# Designing a minibinder for homoserine O-succinyltransferase

Target, homoserine O-succinyltransferase: MYFCWGAIAAMNYFYGIKKRILAEKIFGIFPHLIIEPHPLLNGLSQGFIAPHARYAEMDKERIMQDPRLVINSVDDNGHLFMVSSKEKPEQNFIFSHIEYGRNGLRDEYRRVIAAHPDHHYKKPENYSMTSPLFQWKDTQKTFFNNWLKQVEKSKLVLN

Starting binder: DELDISFEPYPGYPNTYVLRLKRGDTTLEAFFIVRERGLSQVQKVLKKNGKVVYRKEFPEELLQ

In silico complex, binder last:
Amino acid sequence: MYFCWGAIAAMNYFYGIKKRILAEKIFGIFPHLIIEPHPLLNGLSQGFIAPHARYAEMDKERIMQDPRLVINSVDDNGHLFMVSSKEKPEQNFIFSHIEYGRNGLRDEYRRVIAAHPDHHYKKPENYSMTSPLFQWKDTQKTFFNNWLKQVEKSKLVLN
Amino acid sequence: DELDISFEPYPGYPNTYVLRLKRGDTTLEAFFIVRERGLSQVQKVLKKNGKVVYRKEFPEELLQ
């Protein structure tokens, strides 16, 4: 299991898939579509909510051309949520910050603003920093419950 | 039976975050380091009854 920048780096390392640096941050909370089912997505509905915070996206055309890789889910703008490997069941690439708690996007924004006080920085979409809501709590619980089940049942831990 | 999830700074390590998943006697911990490019996953630890039964450190190439 690889998260966020770890997923980007791992996809390049294992499969040679390149990233593109974006002019504008993918930053906020978005609804998602399930394109290809996967055990990690079990119990998630179409339109499930999850947060994103990144300046890069993988080359999706190159992913679709690779017979070893599957795009499982994207947000409503087509930004990647999850890519999996047919060849290596332990290789799951999660581009969302699904691990963030209620304050995660606010804490990131504040960290960047404190480091660069002279710069304008994009605010997260669909998320109130003054009154933050944990809108992806059910997504997070479902996803991580699925992951822990997978780890307990299989030799994926050994890889 | 009930999954407990936390994602918090690791005490005494200013650039380290821990994702902790706990259910019954099982705990899965994923360690992340803040880098210029964002959070980089550096280690995964599986515990049973508080004892480490599996540890994987991520290759240096994935930490870039």
């Amino acid at each position: 299991m690889y998260f966020c920048w770890g997923a980007i780096a791992a996809m390049n390392y294992f499969y040679g898939i390149k990233k593109r640096i974006l002019a504008e941050k993918i930053f906020g909370i978005f609804p998602h579509l399930i394109i290809e089912p996967h055990p990690l997505l079990n119990g998630l509905s179409q339109g499930f909510i999850a947060p994103h915070a990144r300046y890069a996206e993988m080359d999706k055309e190159r992913i679709m051309q690779d017979p070893r890789l599957v795009i499982n889910s994207v947000d409503d703008n087509g930004h990647l949520f999850m890519v999996s490997s047919k060849e290596k069941p332990e290789q799951n690439f999660i581009f969302s910050h699904i691990e963030y708690g209620r304050n995660g996007l606010r804490d990131e924004y504040r960290r960047v603003i404190a480091a660069h006080p002279d710069h304008h920085y994009k605010k997260p979409e669909n998320y109130s920093m003054t009154s933050p809501l944990f809108q992806w709590k059910d997504t997070q619980k479902t996803f991580f419950n699925n992951w822990l089940k997978q780890v307990e049942k299989s030799k994926l831990v050994l890889n | 039976d009930e999954l407990d999830i936390s994602f918090e700074p690791y005490p005494g390590y200013p650039n380290t975050y821990v994702l902790r998943l706990k259910r019954g006697d099982t705990t899965l911990e994923a360690f992340f380091i803040v880098r210029e490019r964002g959070l980089s996953q550096v280690q995964k630890v599986l515990k049973k009854n508080g004892k480490v039964v599996y540890r994987k450190e991520f290759p240096e190439e994935l930490l870039q």

Every structure and outcome here is a model's prediction about the interface, not an experimental measurement.

## Variant 1

Problem: The reference is the best design so far, initially the starting binder. How does it respond to the loop mutations p.Arg37Lys and p.Glu61Arg?

Solution: Predicted binding is about the same. Lys37 keeps the backbone hydrogen bond and contact with target Trp5, and no longer sits near the like charge of target Lys19. Arg61 rests against target Tyr13, as glutamate did. The reference stays.

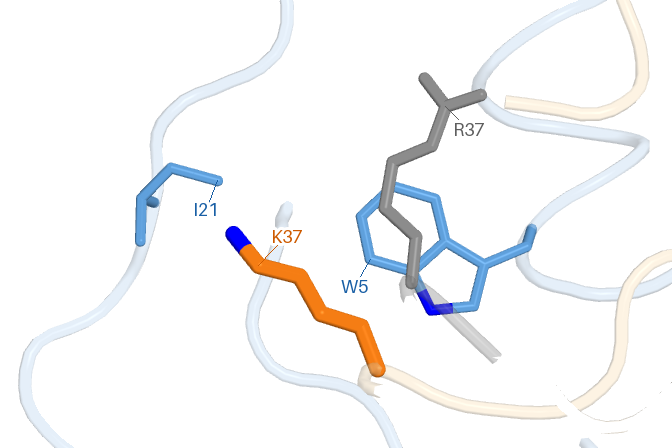
The p.Arg37Lys site near target Trp5 and Ile21, with the old side chain gray, the new one orange and target residues blue. Here and below, any dashes link polar atoms that lie close in one sampled model; a bond that most other predictions lack is treated as absent in the text.

## Variant 2

Problem: What follows from p.Leu19Asp in strand 2, together with p.Arg37Pro?

Solution: The variant is far less likely to bind, by the model, which cannot place it reliably. Leu19 lay against target Phe3, Glu99 and Phe144, a largely aromatic, partly acidic setting that probably suits aspartate poorly. Proline, lacking an amide hydrogen, could also disturb the backbone bond to target Trp5. Either mutation may be responsible, and both are discarded.

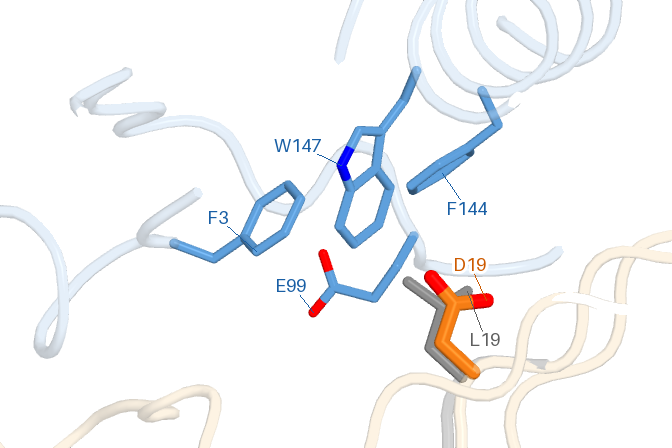
The p.Leu19Asp site with target Phe3, Glu99, Phe144 and Trp147.

## Variant 3

Problem: Does p.Leu39Val, in strand 4, alter predicted binding?

Solution: It makes little difference. Leucine only grazes target Trp5, Gly6, His97 and Tyr100, and the smaller valine does the same, so there seems to be little packing to lose. The reference is retained.

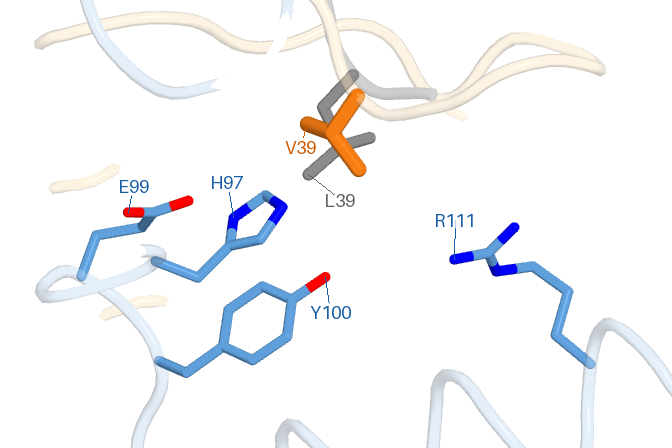
The p.Leu39Val site with target His97, Glu99, Tyr100 and Arg111.

## Variant 4

Problem: What does reversing a loop charge with p.Glu61Lys do?

Solution: Predicted binding holds steady, and the reference stays. Lys61 still leans on target Tyr13, while binder Thr26 loses its packing against target Glu152. Glutamate, arginine and lysine all fit at position 61, suggesting that charge matters little there.

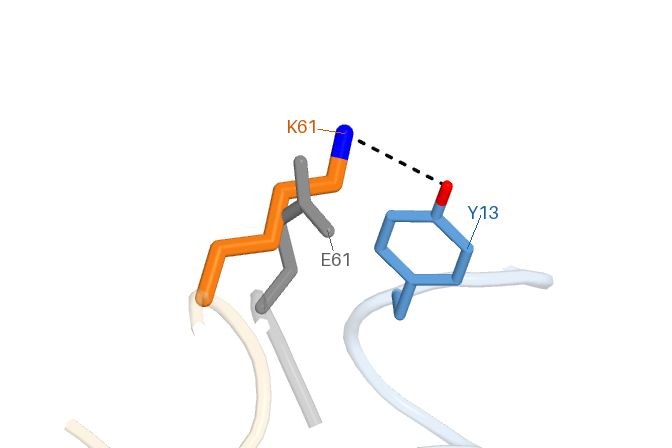
The p.Glu61Lys site beside target Tyr13.

## Variant 5

Problem: How does the binder fare with two aromatic loop mutations, p.Arg37Phe and p.Leu62Phe?

Solution: It is expected to bind about as well as the reference, which remains. Phe37 preserves the interactions with target Trp5, consistent with a backbone bond that needs no particular side chain. Phe62 keeps leucine's contacts with target Ala9, Ala10 and Tyr13 and adds Tyr2 and Phe14. The wider footprint brings no evident benefit in this pairing.

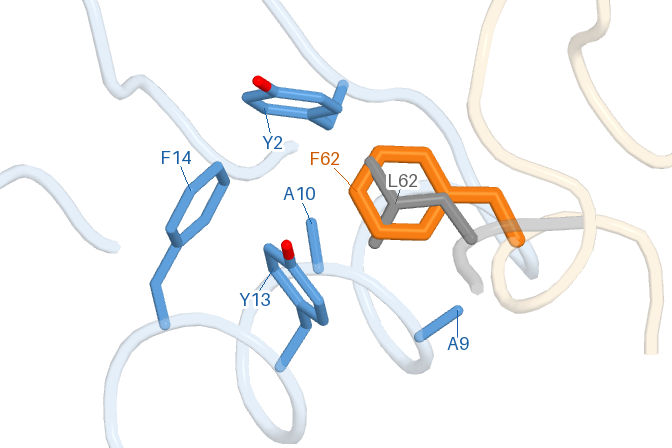
The p.Leu62Phe site with target Tyr2, Ala9, Ala10, Tyr13 and Phe14.

## Variant 6

Problem: What is the effect of p.Gln41Trp in strand 4 with p.Lys56Leu in strand 5?

Solution: Predicted binding is essentially unchanged. Gln41 only brushed target Met1, Tyr2 and Phe3, whereas tryptophan settles against Tyr2. Position 56 trades a marginal contact with target Tyr2 for packing against Leu158. The contacts do not explain why this gains nothing, and neither mutation is kept.

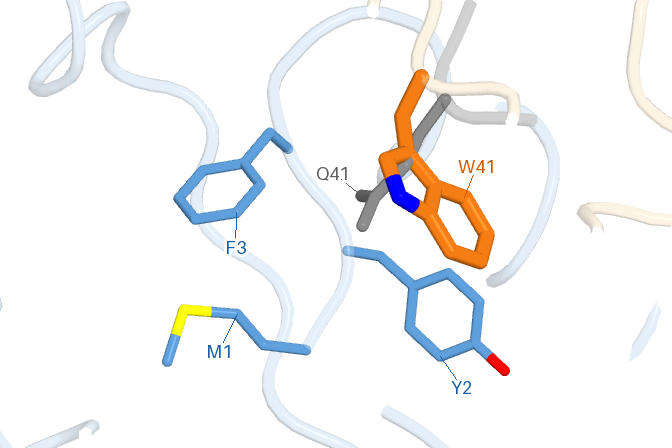
The p.Gln41Trp site with target Met1, Tyr2 and Phe3.

## Variant 7

Problem: What happens when p.Ile5Gln in strand 1 and p.Phe32Glu in strand 3 replace hydrophobic side chains with polar ones?

Solution: By the model, binding is about as likely as before. Gln5 loses target Phe144 but keeps Gln140 and Lys141, now hydrogen bonding to Gln140. Glu32 leaves target Phe3 and approaches the like-charged Glu99. Elsewhere, binder Arg23 gains a bond to the backbone of target Asn145, and binder Thr26 releases target Glu152. Gains may offset losses; the reference stands.

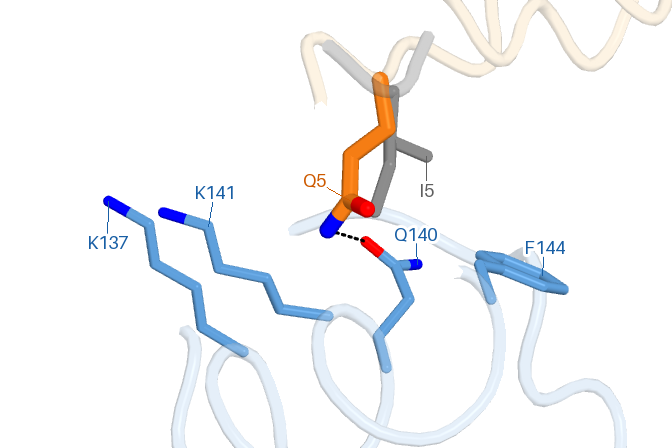
The p.Ile5Gln site with target Lys137, Gln140, Lys141 and Phe144.

## Variant 8

Problem: How do p.Phe32His and p.Leu39His compare with the reference?

Solution: Predicted binding is similar, so neither is adopted. His32 keeps a ring against target Phe3, and His39 makes firmer contact with target Tyr100 than leucine did. Binder Lys48 also gains a salt bridge with target Glu152, without an overall advantage.

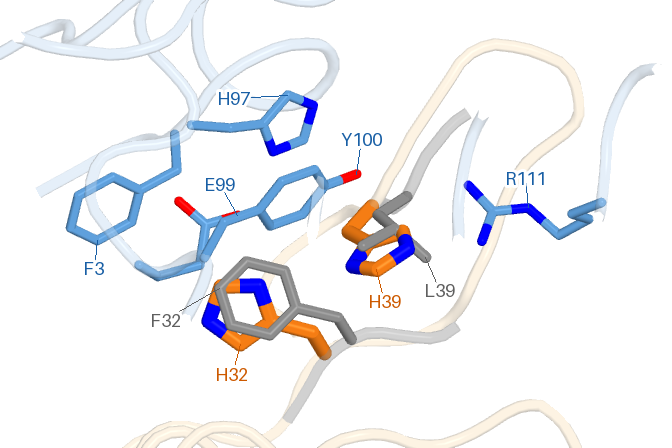
The p.Leu39His and p.Phe32His sites with target Phe3, His97, Glu99, Tyr100 and Arg111.

## Variant 9

Problem: What comes of p.Leu39Ser and p.Gln41Asn, both in strand 4?

Solution: Predicted binding is stronger, and this variant becomes the reference. Both old residues made only glancing contact. Ser39 hydrogen bonds to target His97 and Glu99, and its backbone pairs with that of target Trp5. Asn41 bonds to the backbone of target Met1 and Phe3 while nestling against Tyr2 and Phe3. Binder Glu36 also gains a bond to target His116. Short polar side chains plausibly let the strand fit more closely, though neither mutation is tested alone.

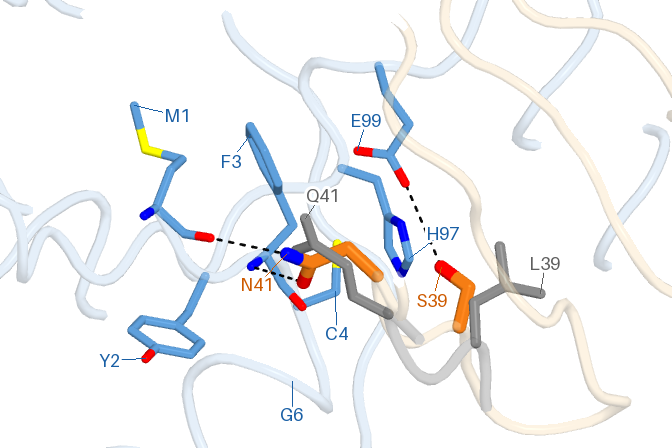
The p.Leu39Ser and p.Gln41Asn sites with target Met1, Tyr2, Phe3, Cys4, Gly6, His97 and Glu99.

## Variant 10

Problem: How does the new reference respond to p.Phe7Arg in strand 1 with p.Asn41Lys?

Solution: The variant is predicted to bind far more weakly and is dropped. Arg7 still meets target Glu99 and Tyr100, but without an aromatic ring. Lys41 keeps the bond to target Met1, yet loses the bond to Phe3 and the contact with Tyr2. Binder Arg37 also loses its backbone bond to target Trp5. Lysine probably cannot replace asparagine's compact amide, although Arg7 may share the blame.

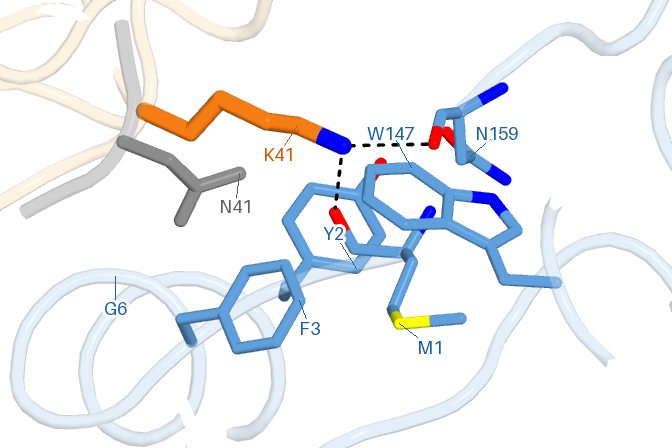
The p.Asn41Lys site with target Met1, Tyr2, Phe3, Gly6, Trp147 and Asn159.

## Variant 11

Problem: What do p.Leu21Phe in strand 2 and p.Thr26Ile in strand 3 do together?

Solution: The model finds the variant much less likely to bind and offers no dependable complex. Leu21 fitted against target Phe144 and Trp147, where a bulkier ring may cause crowding. Isoleucine cannot make Thr26's hydrogen bond to target Glu152, but variant 7 tolerated losing that bond. Suspicion therefore leans toward Phe21, without proof. The reference stays.

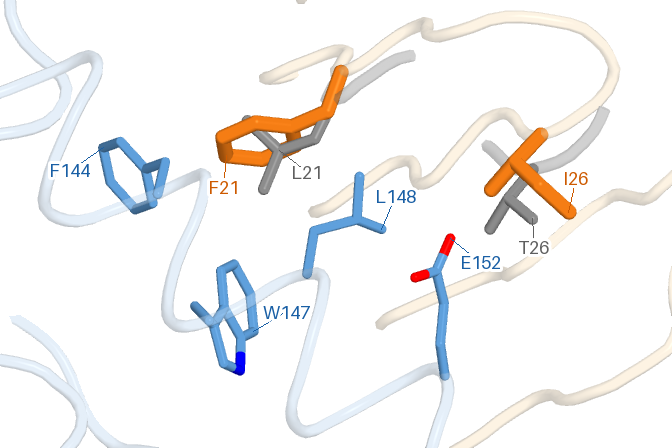
The p.Leu21Phe and p.Thr26Ile sites with target Phe144, Trp147, Leu148 and Glu152.

## Variant 12

Problem: Do the conservative loop mutations p.Leu3Ile and p.Glu61Asp change the prediction?

Solution: Expected binding hardly moves, and the reference is kept. Ile3 retains leucine's contacts with target Phe144 and Asn145 and adds Lys141. Asp61 still touches target Tyr13, further evidence of a permissive position.

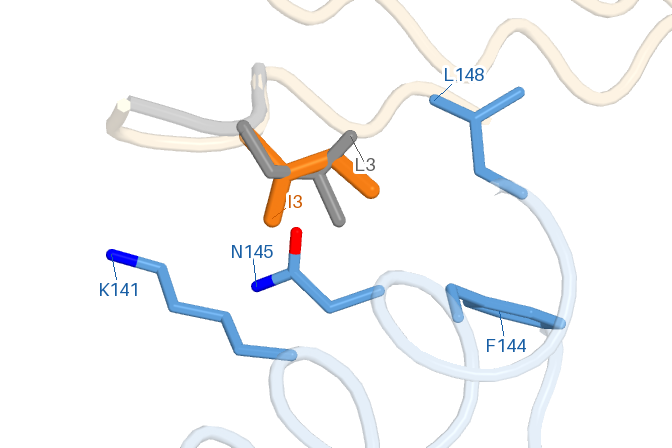
The p.Leu3Ile site with target Lys141, Phe144, Asn145 and Leu148.

## Variant 13

Problem: What about p.Leu3Val with the loop mutation p.Glu36Leu?

Solution: Predicted binding stays level, and neither carries forward. The shorter Val3 touches target Lys141 and Asn145 but no longer reaches Phe144. Leu36 exchanges a hydrogen bond to target His116 for contact with Ala115, and binder Arg37 loses its bond to target Trp5. Neither bond appears essential here.

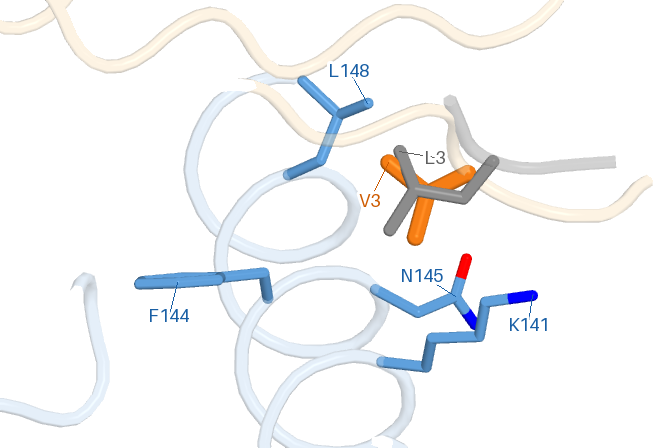
The p.Leu3Val site with target Lys141, Phe144, Asn145 and Leu148.

## Variant 14

Problem: What is the result of p.Lys44Tyr alone, in strand 4?

Solution: The variant is expected to be a stronger binder and becomes the reference. Lysine lay against target Trp147. Tyrosine keeps that contact, also rests against target Met1, and hydrogen bonds to Met1's backbone. A ring with a polar tip seems well suited to bridging these parts of the target.

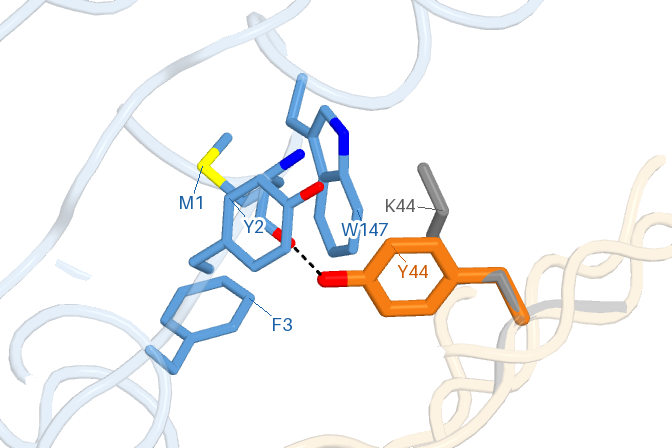
The p.Lys44Tyr site with target Met1, Tyr2, Phe3 and Trp147.

## Variant 15

Problem: What follows from shortening side chains with p.Glu36Ser and, in strand 4, p.Leu46Val?

Solution: Predicted binding is comparable, leaving the reference in place. Ser36 gives up target His116 and finds no lasting partner, while Val46 still reaches target Val151. The His116 bond again looks dispensable, though new contacts, including binder Leu21 with target Leu148, may compensate.

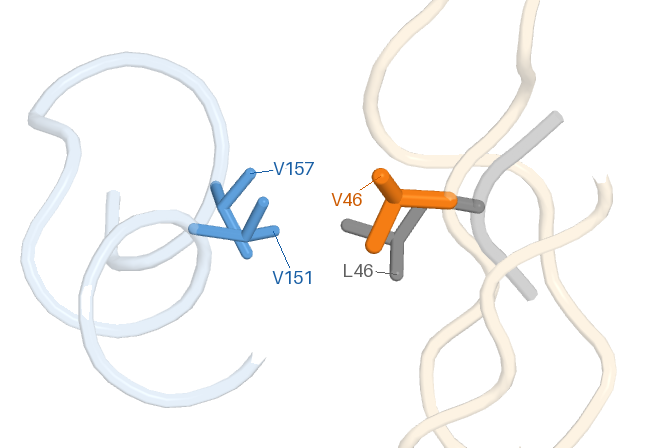
The p.Leu46Val site with target Val151 and Val157.

## Variant 16

Problem: How does the binder fare with p.Phe7Ala and p.Glu36Val?

Solution: Predicted binding is weaker, and both are discarded. Ala7 loses phenylalanine's contacts with target Glu99 and Tyr100. Val36 loses target His116 and only skims Arg111, while binder Ser40 loses its bond to target Gly6. Because position 36 tolerated leucine and serine, the missing ring at position 7 is the likelier cause.

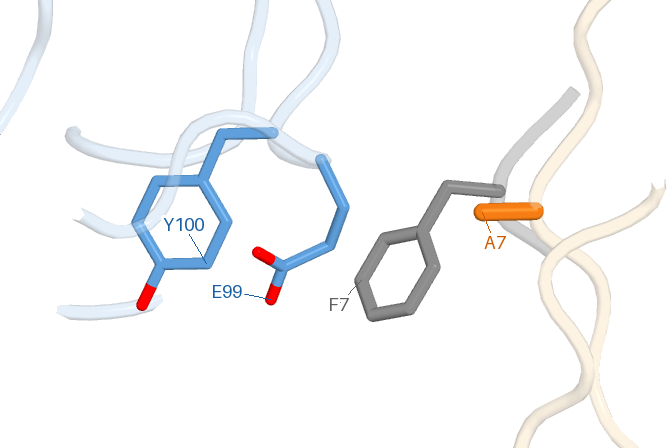
The p.Phe7Ala site with target Glu99 and Tyr100.

## Variant 17

Problem: What happens when p.Leu3Ile is paired with p.Leu62Tyr?

Solution: The variant is predicted to bind more tightly, and both mutations enter the reference. Ile3 adds target Lys141 and Leu148 to Phe144 and Asn145. Tyr62 covers the same target residues as leucine now does: Tyr2, Ala9, Ala10 and Tyr13. Binder Leu28 and Tyr44 also gain target Leu158. Fuller packing may explain the gain, but Ile3 and an aromatic residue at position 62 each appeared in neutral variants, so neither can take sole credit.

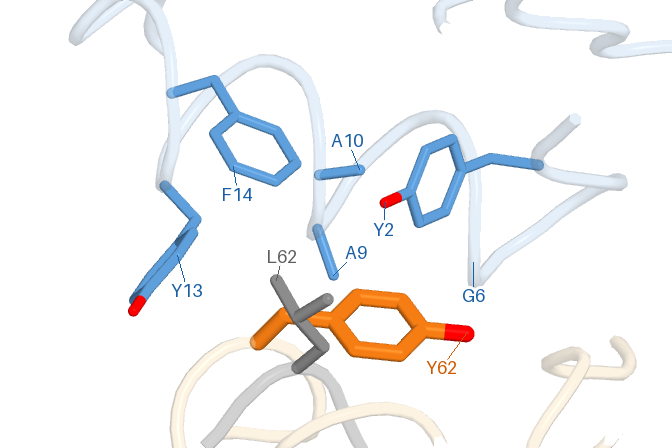
The p.Leu62Tyr site with target Tyr2, Gly6, Ala9, Ala10, Tyr13 and Phe14.

## Variant 18

Problem: What does p.Ser40Pro do in strand 4?

Solution: By the model, the variant is less likely to bind, and the reference stays. Ser40 hydrogen bonded to the backbone of target Gly6. Proline instead makes a backbone bond to target Tyr2 and contacts Tyr2, Ala10, Tyr13 and Phe14. However, binder Ser39 loses its backbone pairing with target Trp5 and Gly6. The rigid ring probably displaces the strand, costing more than the new packing returns.

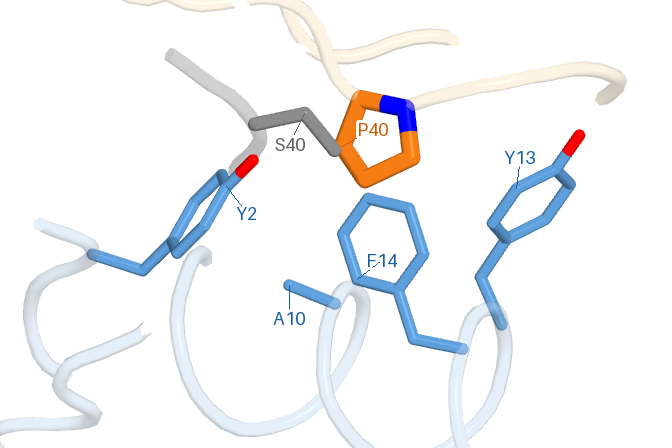
The p.Ser40Pro site, with the old binder overlaid on the new pose, near target Tyr2, Ala10, Tyr13 and Phe14.

## Variant 19

Problem: What is the effect of the loop mutation p.Phe58Thr?

Solution: The variant is expected to be a weaker binder and is not kept. Phe58 lay against target Tyr2, which threonine scarcely reaches. With no other mutation involved, lost aromatic packing is the natural explanation.

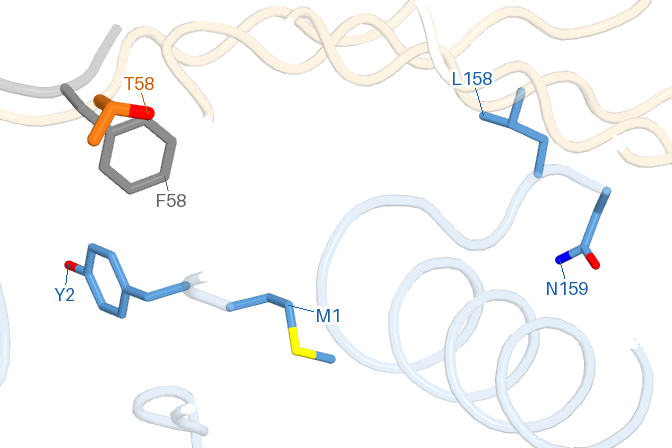
The p.Phe58Thr site with target Met1, Tyr2, Leu158 and Asn159.

## The final design and what the target favors

The best design is variant 17, carrying p.Leu3Ile, p.Leu39Ser, p.Gln41Asn, p.Lys44Tyr and p.Leu62Tyr. Its interface is confidently modelled, and its predicted binding is far stronger than the starting binder's.

Final binder: DEIDISFEPYPGYPNTYVLRLKRGDTTLEAFFIVRERGSSNVQYVLKKNGKVVYRKEFPEEYLQ

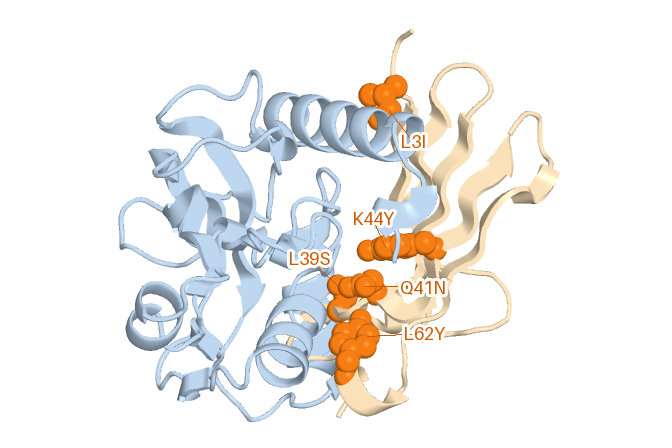
The whole final complex, with the target pale blue, the binder pale orange and side chains that differ from the start as orange spheres.

The predictions favor short polar residues in binder strand 4. Ser39, Ser40 and Asn41 hydrogen bond to the target backbone at Met1, Phe3, Trp5 and Gly6, while binder Tyr44 links target Met1 to Trp147.

They also favor aliphatic side chains at binder positions 3, 19 and 21, around target Phe144, and aromatic rings at binder positions 7 and 58, against target Tyr100 and Tyr2 respectively. Binder Tyr62 suits the surface around target Tyr13. Binder positions 36, 37 and 61 accept varied chemistry.

The clearest things to avoid are proline at binder position 40 and a small side chain at 58. Paired mutations also caution against Ala7, Arg7, Asp19, Phe21, Ile26, Pro37 and Lys41 in the binder, though their individual effects remain uncertain.